# Substitutions in a minibinder against Enterocin A Immunity

Our target was Enterocin A Immunity, from Lachnospiraceae.

Target sequence: MLEEYIKDAIDDEMKDYLTTETYKQQGEEIEKLLYSLRSELTPDQVSTLNRLVNVLGQQHSDFASAAYLRGVVSGIALKNKTLGNKSE

Starting minibinder: MLRVLFYYDGFSFWVAVQDLDKNTSKYYKVSRAEPYDSEEFTEKKLEAIKLAKEKAKELGAEYKSDYPEN

Folding the sequences together gives this model.
């Protein structure tokens, strides 16, 4: 349940980023390289490449979740610093 | 022997029709699926799996998945 809420929050926050030209161009370059590599590989090697991509993708997803949470905590701490004055 | 392979390349769902005797493949991009839009991602995954299984049945080919279906 908490994990689902975190994933939903990340999805909402990342919508605009996914439309950036930089992100789109990076994706197109990666797809071109993967397509070119697959055309040179045997079926077993293609499956190994697919596993590599899957594991890297999972690591990136886990990192994004951790970075989001750490960013939220850091943002709260920064706000508390700037608003932690006991006077008005 | 023909085999239909379903996989995700980090950006898109793909189906490959592999000829394992000739060691050749034809690749078909099914849909772009962003990993950070989980509802759309799941919908496109299921659609691509359906297409791959339908193609395997059409060809009398083995179906293989290189990506978690759950």
């Amino acid at each position: 349940m908490l994990e689902e809420y975190i994933k939903d929050a990340i999805d909402d926050e990342m919508k605009d980023y996914l439309t950036t030209e930089t992100y789109k161009q990076q994706g197109e370059e990666i797809e071109k390289l993967l397509y070119s590599l697959r055309s040179e590989l045997t079926p077993d090697q293609v499956s190994t490449l697919n596993r590599l991509v899957n594991v890297l993708g999972q690591q990136h997803s886990d990192f994004a979740s951790a970075a989001y949470l750490r960013g939220v905590v850091s943002g709260i701490a920064l706000k508390n610093k700037t608003l932690g004055n006991k006077s008005e | 022997m023909l085999r239909v392979l379903f996989y995700y390349d980090g950006f898109s769902f793909w189906v490959a029709v592999q000829d394992l005797d000739k060691n050749t493949s034809k690749y078909y991009k099914v849909s772009r699926a962003e990993p950070y839009d989980s509802e759309e991602f799941t919908e496109k995954k299921l659609e691509a799996i359906k297409l791959a299984k339908e193609k395997a049945k059409e060809l009398g080919a083995e179906y293989k998945s290189d990506y978690p279906e759950n």

Every structure and binding change here was computed by a predictive model, and none was measured.

## D9T

Per the model, D9T probably boosted affinity for the target. Binder D9 sat in a loop, uncomfortably near the matching negative charge of target E31. Threonine hydrogen-bonded to that glutamate and rested against both it and target L34. Binder W14 also gained a hydrogen bond to E31, while binder R32 lost its salt bridge there. Trading repulsion for a neutral donor was the likely benefit, and we carried D9T forward.

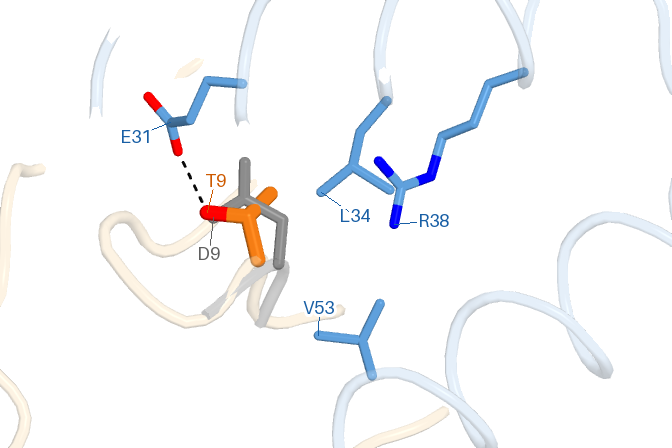
D9T with target E31, L34, R38 and V53; close-ups show old side chains in gray, new ones in orange and target residues in blue. In every panel, a dashed line is a polar contact in that particular model; the text goes by what most predictions agree on, which may be fewer bonds.

## Q18V and E34G

Q18V with E34G gave a far worse predicted binder. Binder Q18, on the second strand, had only grazed target P43, whereas the binder's loop residue E34 had leaned on target L18 and hydrogen-bonded to target Y23. The model could no longer place the binder reliably. Glycine has no side chain to supply those contacts, but we could not separate the two substitutions.

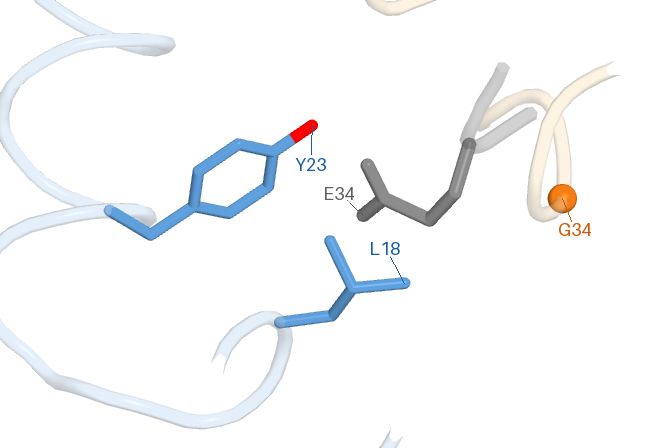
E34G, laid onto the earlier design's pose, with target L18 and Y23.

## L5V and Y7S

With L5V and Y7S, predicted binding came out far weaker than for the running best. On the binder's first strand, Y7 had lain against target R38 and N50, and L5 had brushed V46, S47 and N50. Neither smaller replacement kept a stable contact. The binder shifted, its T9 leaving target E31 for N50 and V53. Losing the aromatic ring was a plausible cause, though it was not tested alone.

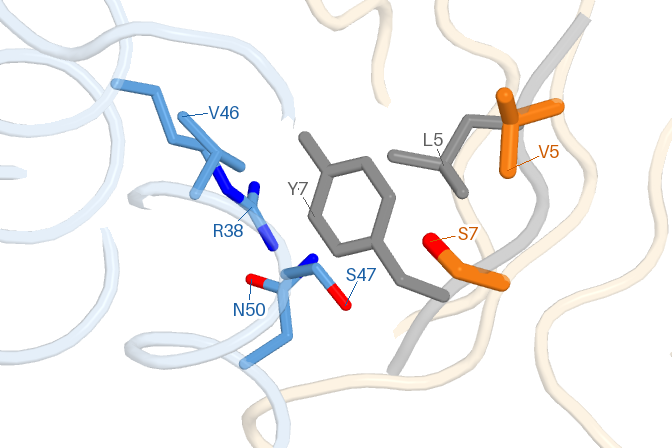
Y7S and L5V with target R38, V46, S47 and N50.

## R32T

The model suggested that R32T sharply lowered affinity. Binder R32, on the third strand, only skimmed target K24 in the running best, yet threonine left the docking uncertain. So faint a contact did not explain the result.

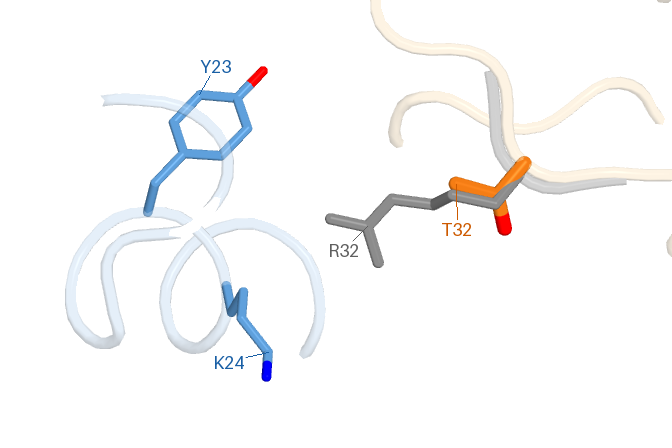
R32T with target Y23 and K24.

## Y67H

Y67H made essentially no change in predicted binding. The binder's loop tyrosine had rested on target N54, and histidine hydrogen-bonded to it instead. An amide can accommodate either kind of neighbor, so this may have been an even trade. We kept tyrosine.

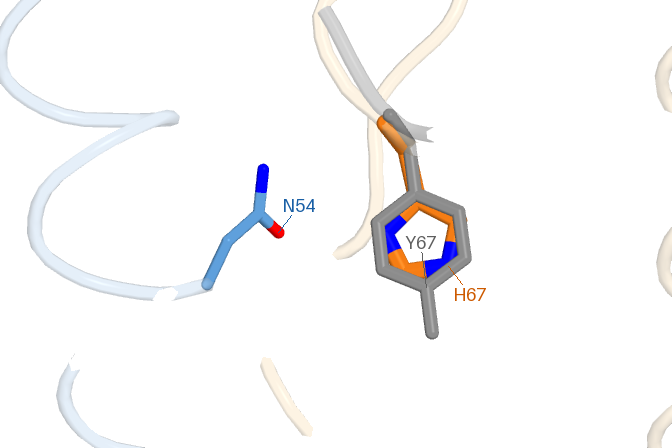
Y67H with target N54.

## E34D

With E34D, computed binding was far weaker than for the running best, and the binder had no dependable placement. Aspartate retains the charge of binder E34 but is one carbon shorter. That suggested reach mattered: glutamate could lie along target L18 and still hydrogen-bond to target Y23.

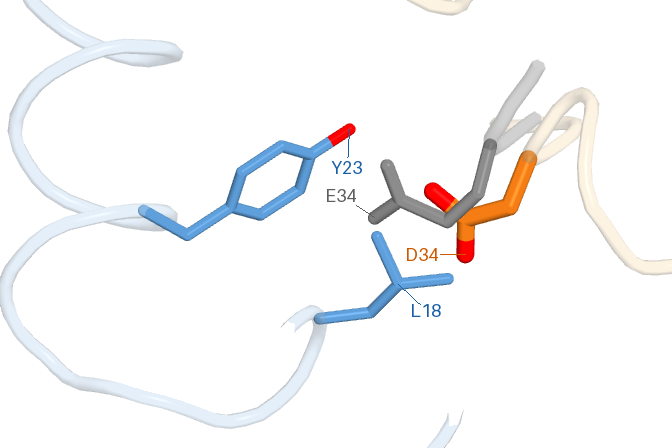
E34D with target L18 and Y23.

## F11L

Per the model, F11L probably left affinity unchanged. Binder F11 extended from a loop onto target Y23, G27, I30 and E31. Leucine covered the same patch except for Y23, so a nonpolar side chain without a ring seemed sufficient. The running best kept phenylalanine for now.

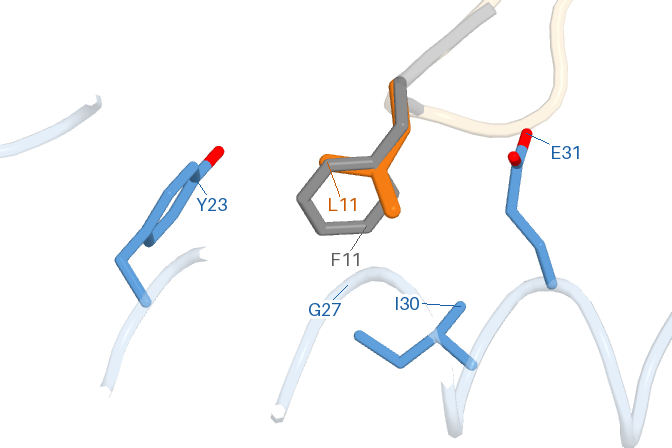
F11L with target Y23, G27, I30 and E31.

## F11W and W14M

F11W plus W14M made a much poorer binder in the prediction, with no convincing docked arrangement. Tryptophan at binder position 11 may have crowded the patch around target G27. Meanwhile, binder W14, on the second strand, had hydrogen-bonded to target E31 and leaned on Y35, and methionine lacks its ring NH donor. Either substitution could have been responsible.

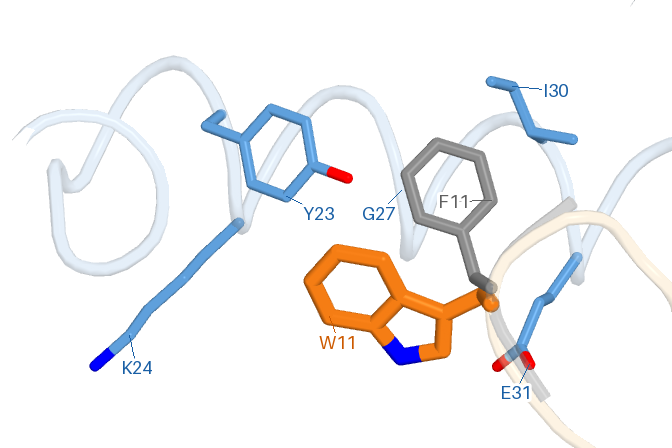
F11W with target Y23, K24, G27, I30 and E31.

## T9S and E34P

With T9S and E34P, modelled binding fell below that of the running best. Serine at binder position 9 hydrogen-bonded to target R38, giving up threonine's hold on E31 and L34. Proline at binder position 34 kept neither target L18 nor Y23. Binder F11 also lost much of its patch. Both substituted sites had surrendered contacts, so the blame could not be assigned.

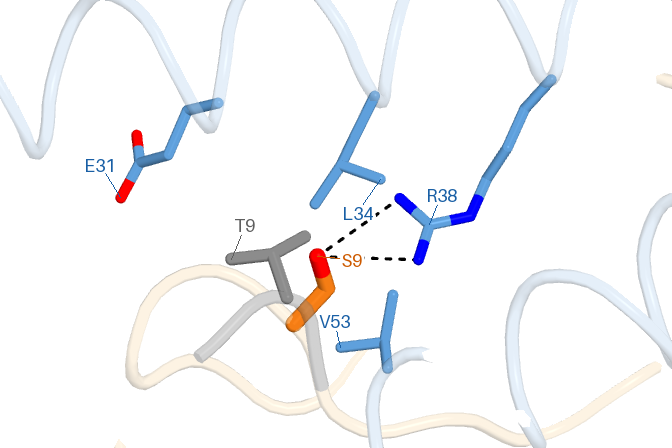
T9S with target E31, L34, R38 and V53.

## L20N

L20N was predicted to reduce affinity greatly. Both leucine and asparagine at this binder loop position touched target P43, so the contacts alone did not account for it. Perhaps proline's nonpolar ring, which offers no hydrogen bond, was a poor partner for an amide.

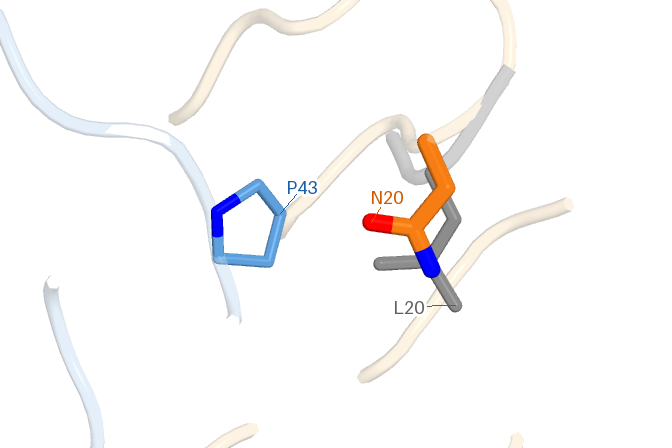
L20N with target P43.

## Y27F

Y27F yielded a better predicted binder. On the binder's third strand, Y27 had pressed against target Y35 and R38 and hydrogen-bonded to the R38 backbone. Phenylalanine gave up that bond, kept the packing and added target V46. Binder Q18 and N23 settled onto target P43, though binder T9 left L34. Closer nonpolar packing apparently outweighed the hydroxyl, and Y27F joined D9T in the running best.

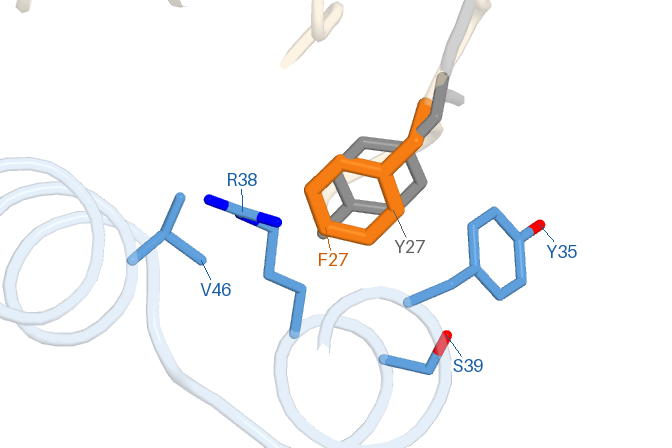
Y27F with target Y35, R38, S39 and V46.

## Y36P

With Y36P, predicted binding came out about equal to the running best. The binder's loop tyrosine had lain on target K15 and L18, while proline hardly reached L18. Elsewhere, binder Y7 gained a hydrogen bond to target R38, and binder K29 lost a salt bridge to E31. The ring seemed dispensable, but Y36P was not adopted.

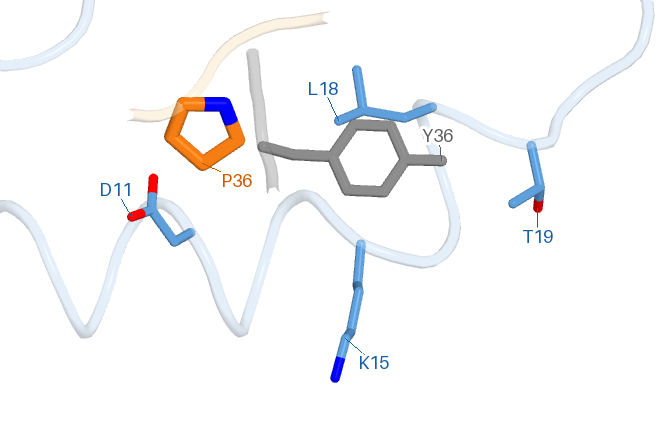
Y36P with target D11, K15, L18 and T19.

## S12T

According to the model, S12T probably did not alter affinity. Binder S12, on the second strand, had hydrogen-bonded to target E31, and threonine made no lasting contact. Binder F11 lost packing too. New interactions may have compensated, including a bond from the binder's G10 backbone to E31 and a salt bridge from binder R3 to target D44. Serine stayed.

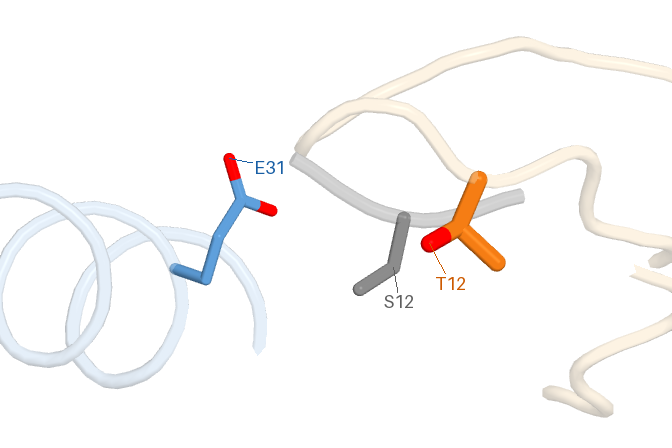
S12T with target E31.

## Y7F and F11V

Y7F with F11V produced a stronger binder in the prediction. Binder F7 preserved the packing against target R38 and N50 without a hydroxyl. Binder V11 let go of target Y23 but still covered G27, I30 and E31. Nearby, binder T9 traded packing on target E31 for L34, and binder W14 closed against E31. Trimming may have allowed a snugger fit, though neither substitution could claim sole credit. We carried both forward.

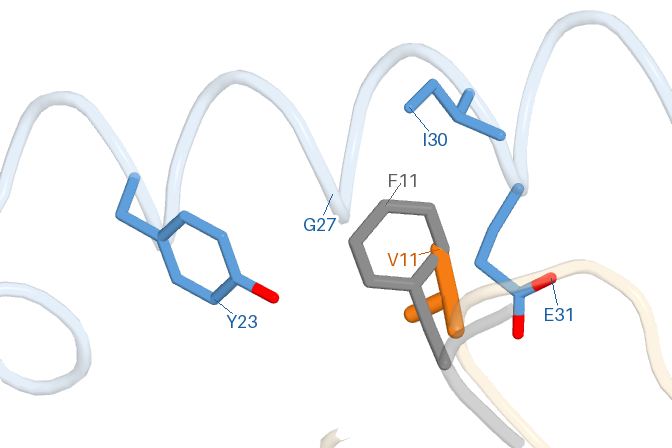
F11V with target Y23, G27, I30 and E31.

## W14S and F27W

With W14S and F27W, computed binding dropped far below the running best. Serine at binder position 14 lost tryptophan's hydrogen bond to target E31 and its packing on E31 and Y35. The bulkier ring at binder position 27 touched target Y35 instead of R38 and V46. Either loss could have mattered.

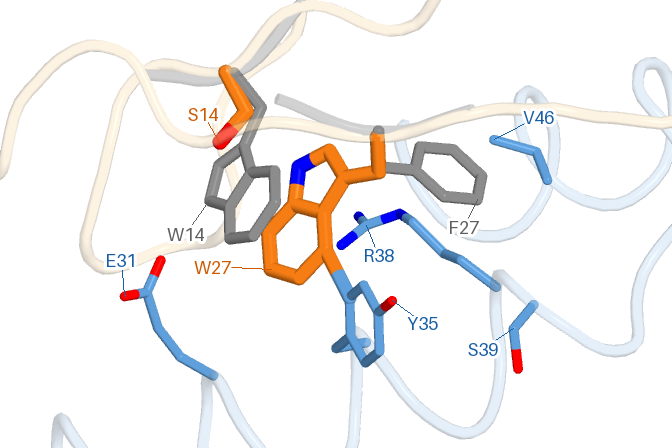
F27W and W14S with target E31, Y35, R38, S39 and V46.

## G10L

Per the model, G10L probably lowered affinity. The binder's loop glycine had only just reached target V53, whereas leucine packed against I30. That added contact did not explain the decline. Possibly the loop needed backbone angles that glycine adopts more easily.

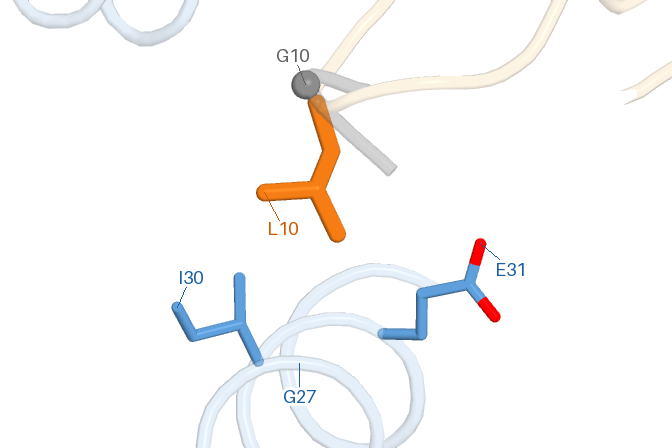
G10L with target G27, I30 and E31.

## The final design

The overall best combined Y7F, D9T, F11V and Y27F. It was predicted to bind far better than the starting design, with a confidently modelled interface.

Final sequence: MLRVLFFYTGVSFWVAVQDLDKNTSKFYKVSRAEPYDSEEFTEKKLEAIKLAKEKAKELGAEYKSDYPEN

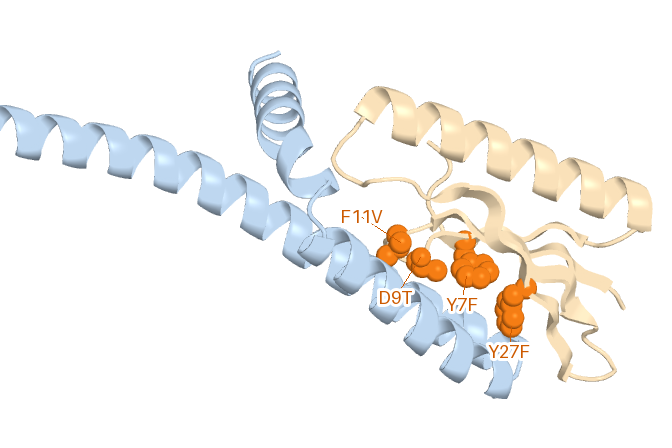
The whole final complex, with the target in pale blue, the binder in pale orange and side chains that differ from the start as orange spheres.

## What this target wants

The predictions favored neutral hydrogen-bond donors around target E31, supplied by binder T9, S12 and W14. They favored phenylalanines at binder positions 7 and 27, packing on target R38 and on N50 and V46 respectively, and a nonpolar side chain as small as valine at binder position 11, over target G27 and I30.

Farther out, they favored leucine at binder position 20 against target P43, and a full-length glutamate at binder position 34 reaching target L18 and Y23. Binder K64 and D66 hydrogen-bonded to the target's S47, N50 and N54 region, but were never varied. Binder positions 36 and 67 tolerated the substitutions tried.

The predictions argued against negative charge at binder position 9, shortening binder E34, an amide at binder position 20, and replacing binder G10 or R32 simply because they made little contact. Less certainly, since these came in pairs, they disfavored serine at binder position 7, removing binder W14, and tryptophan at binder positions 11 or 27.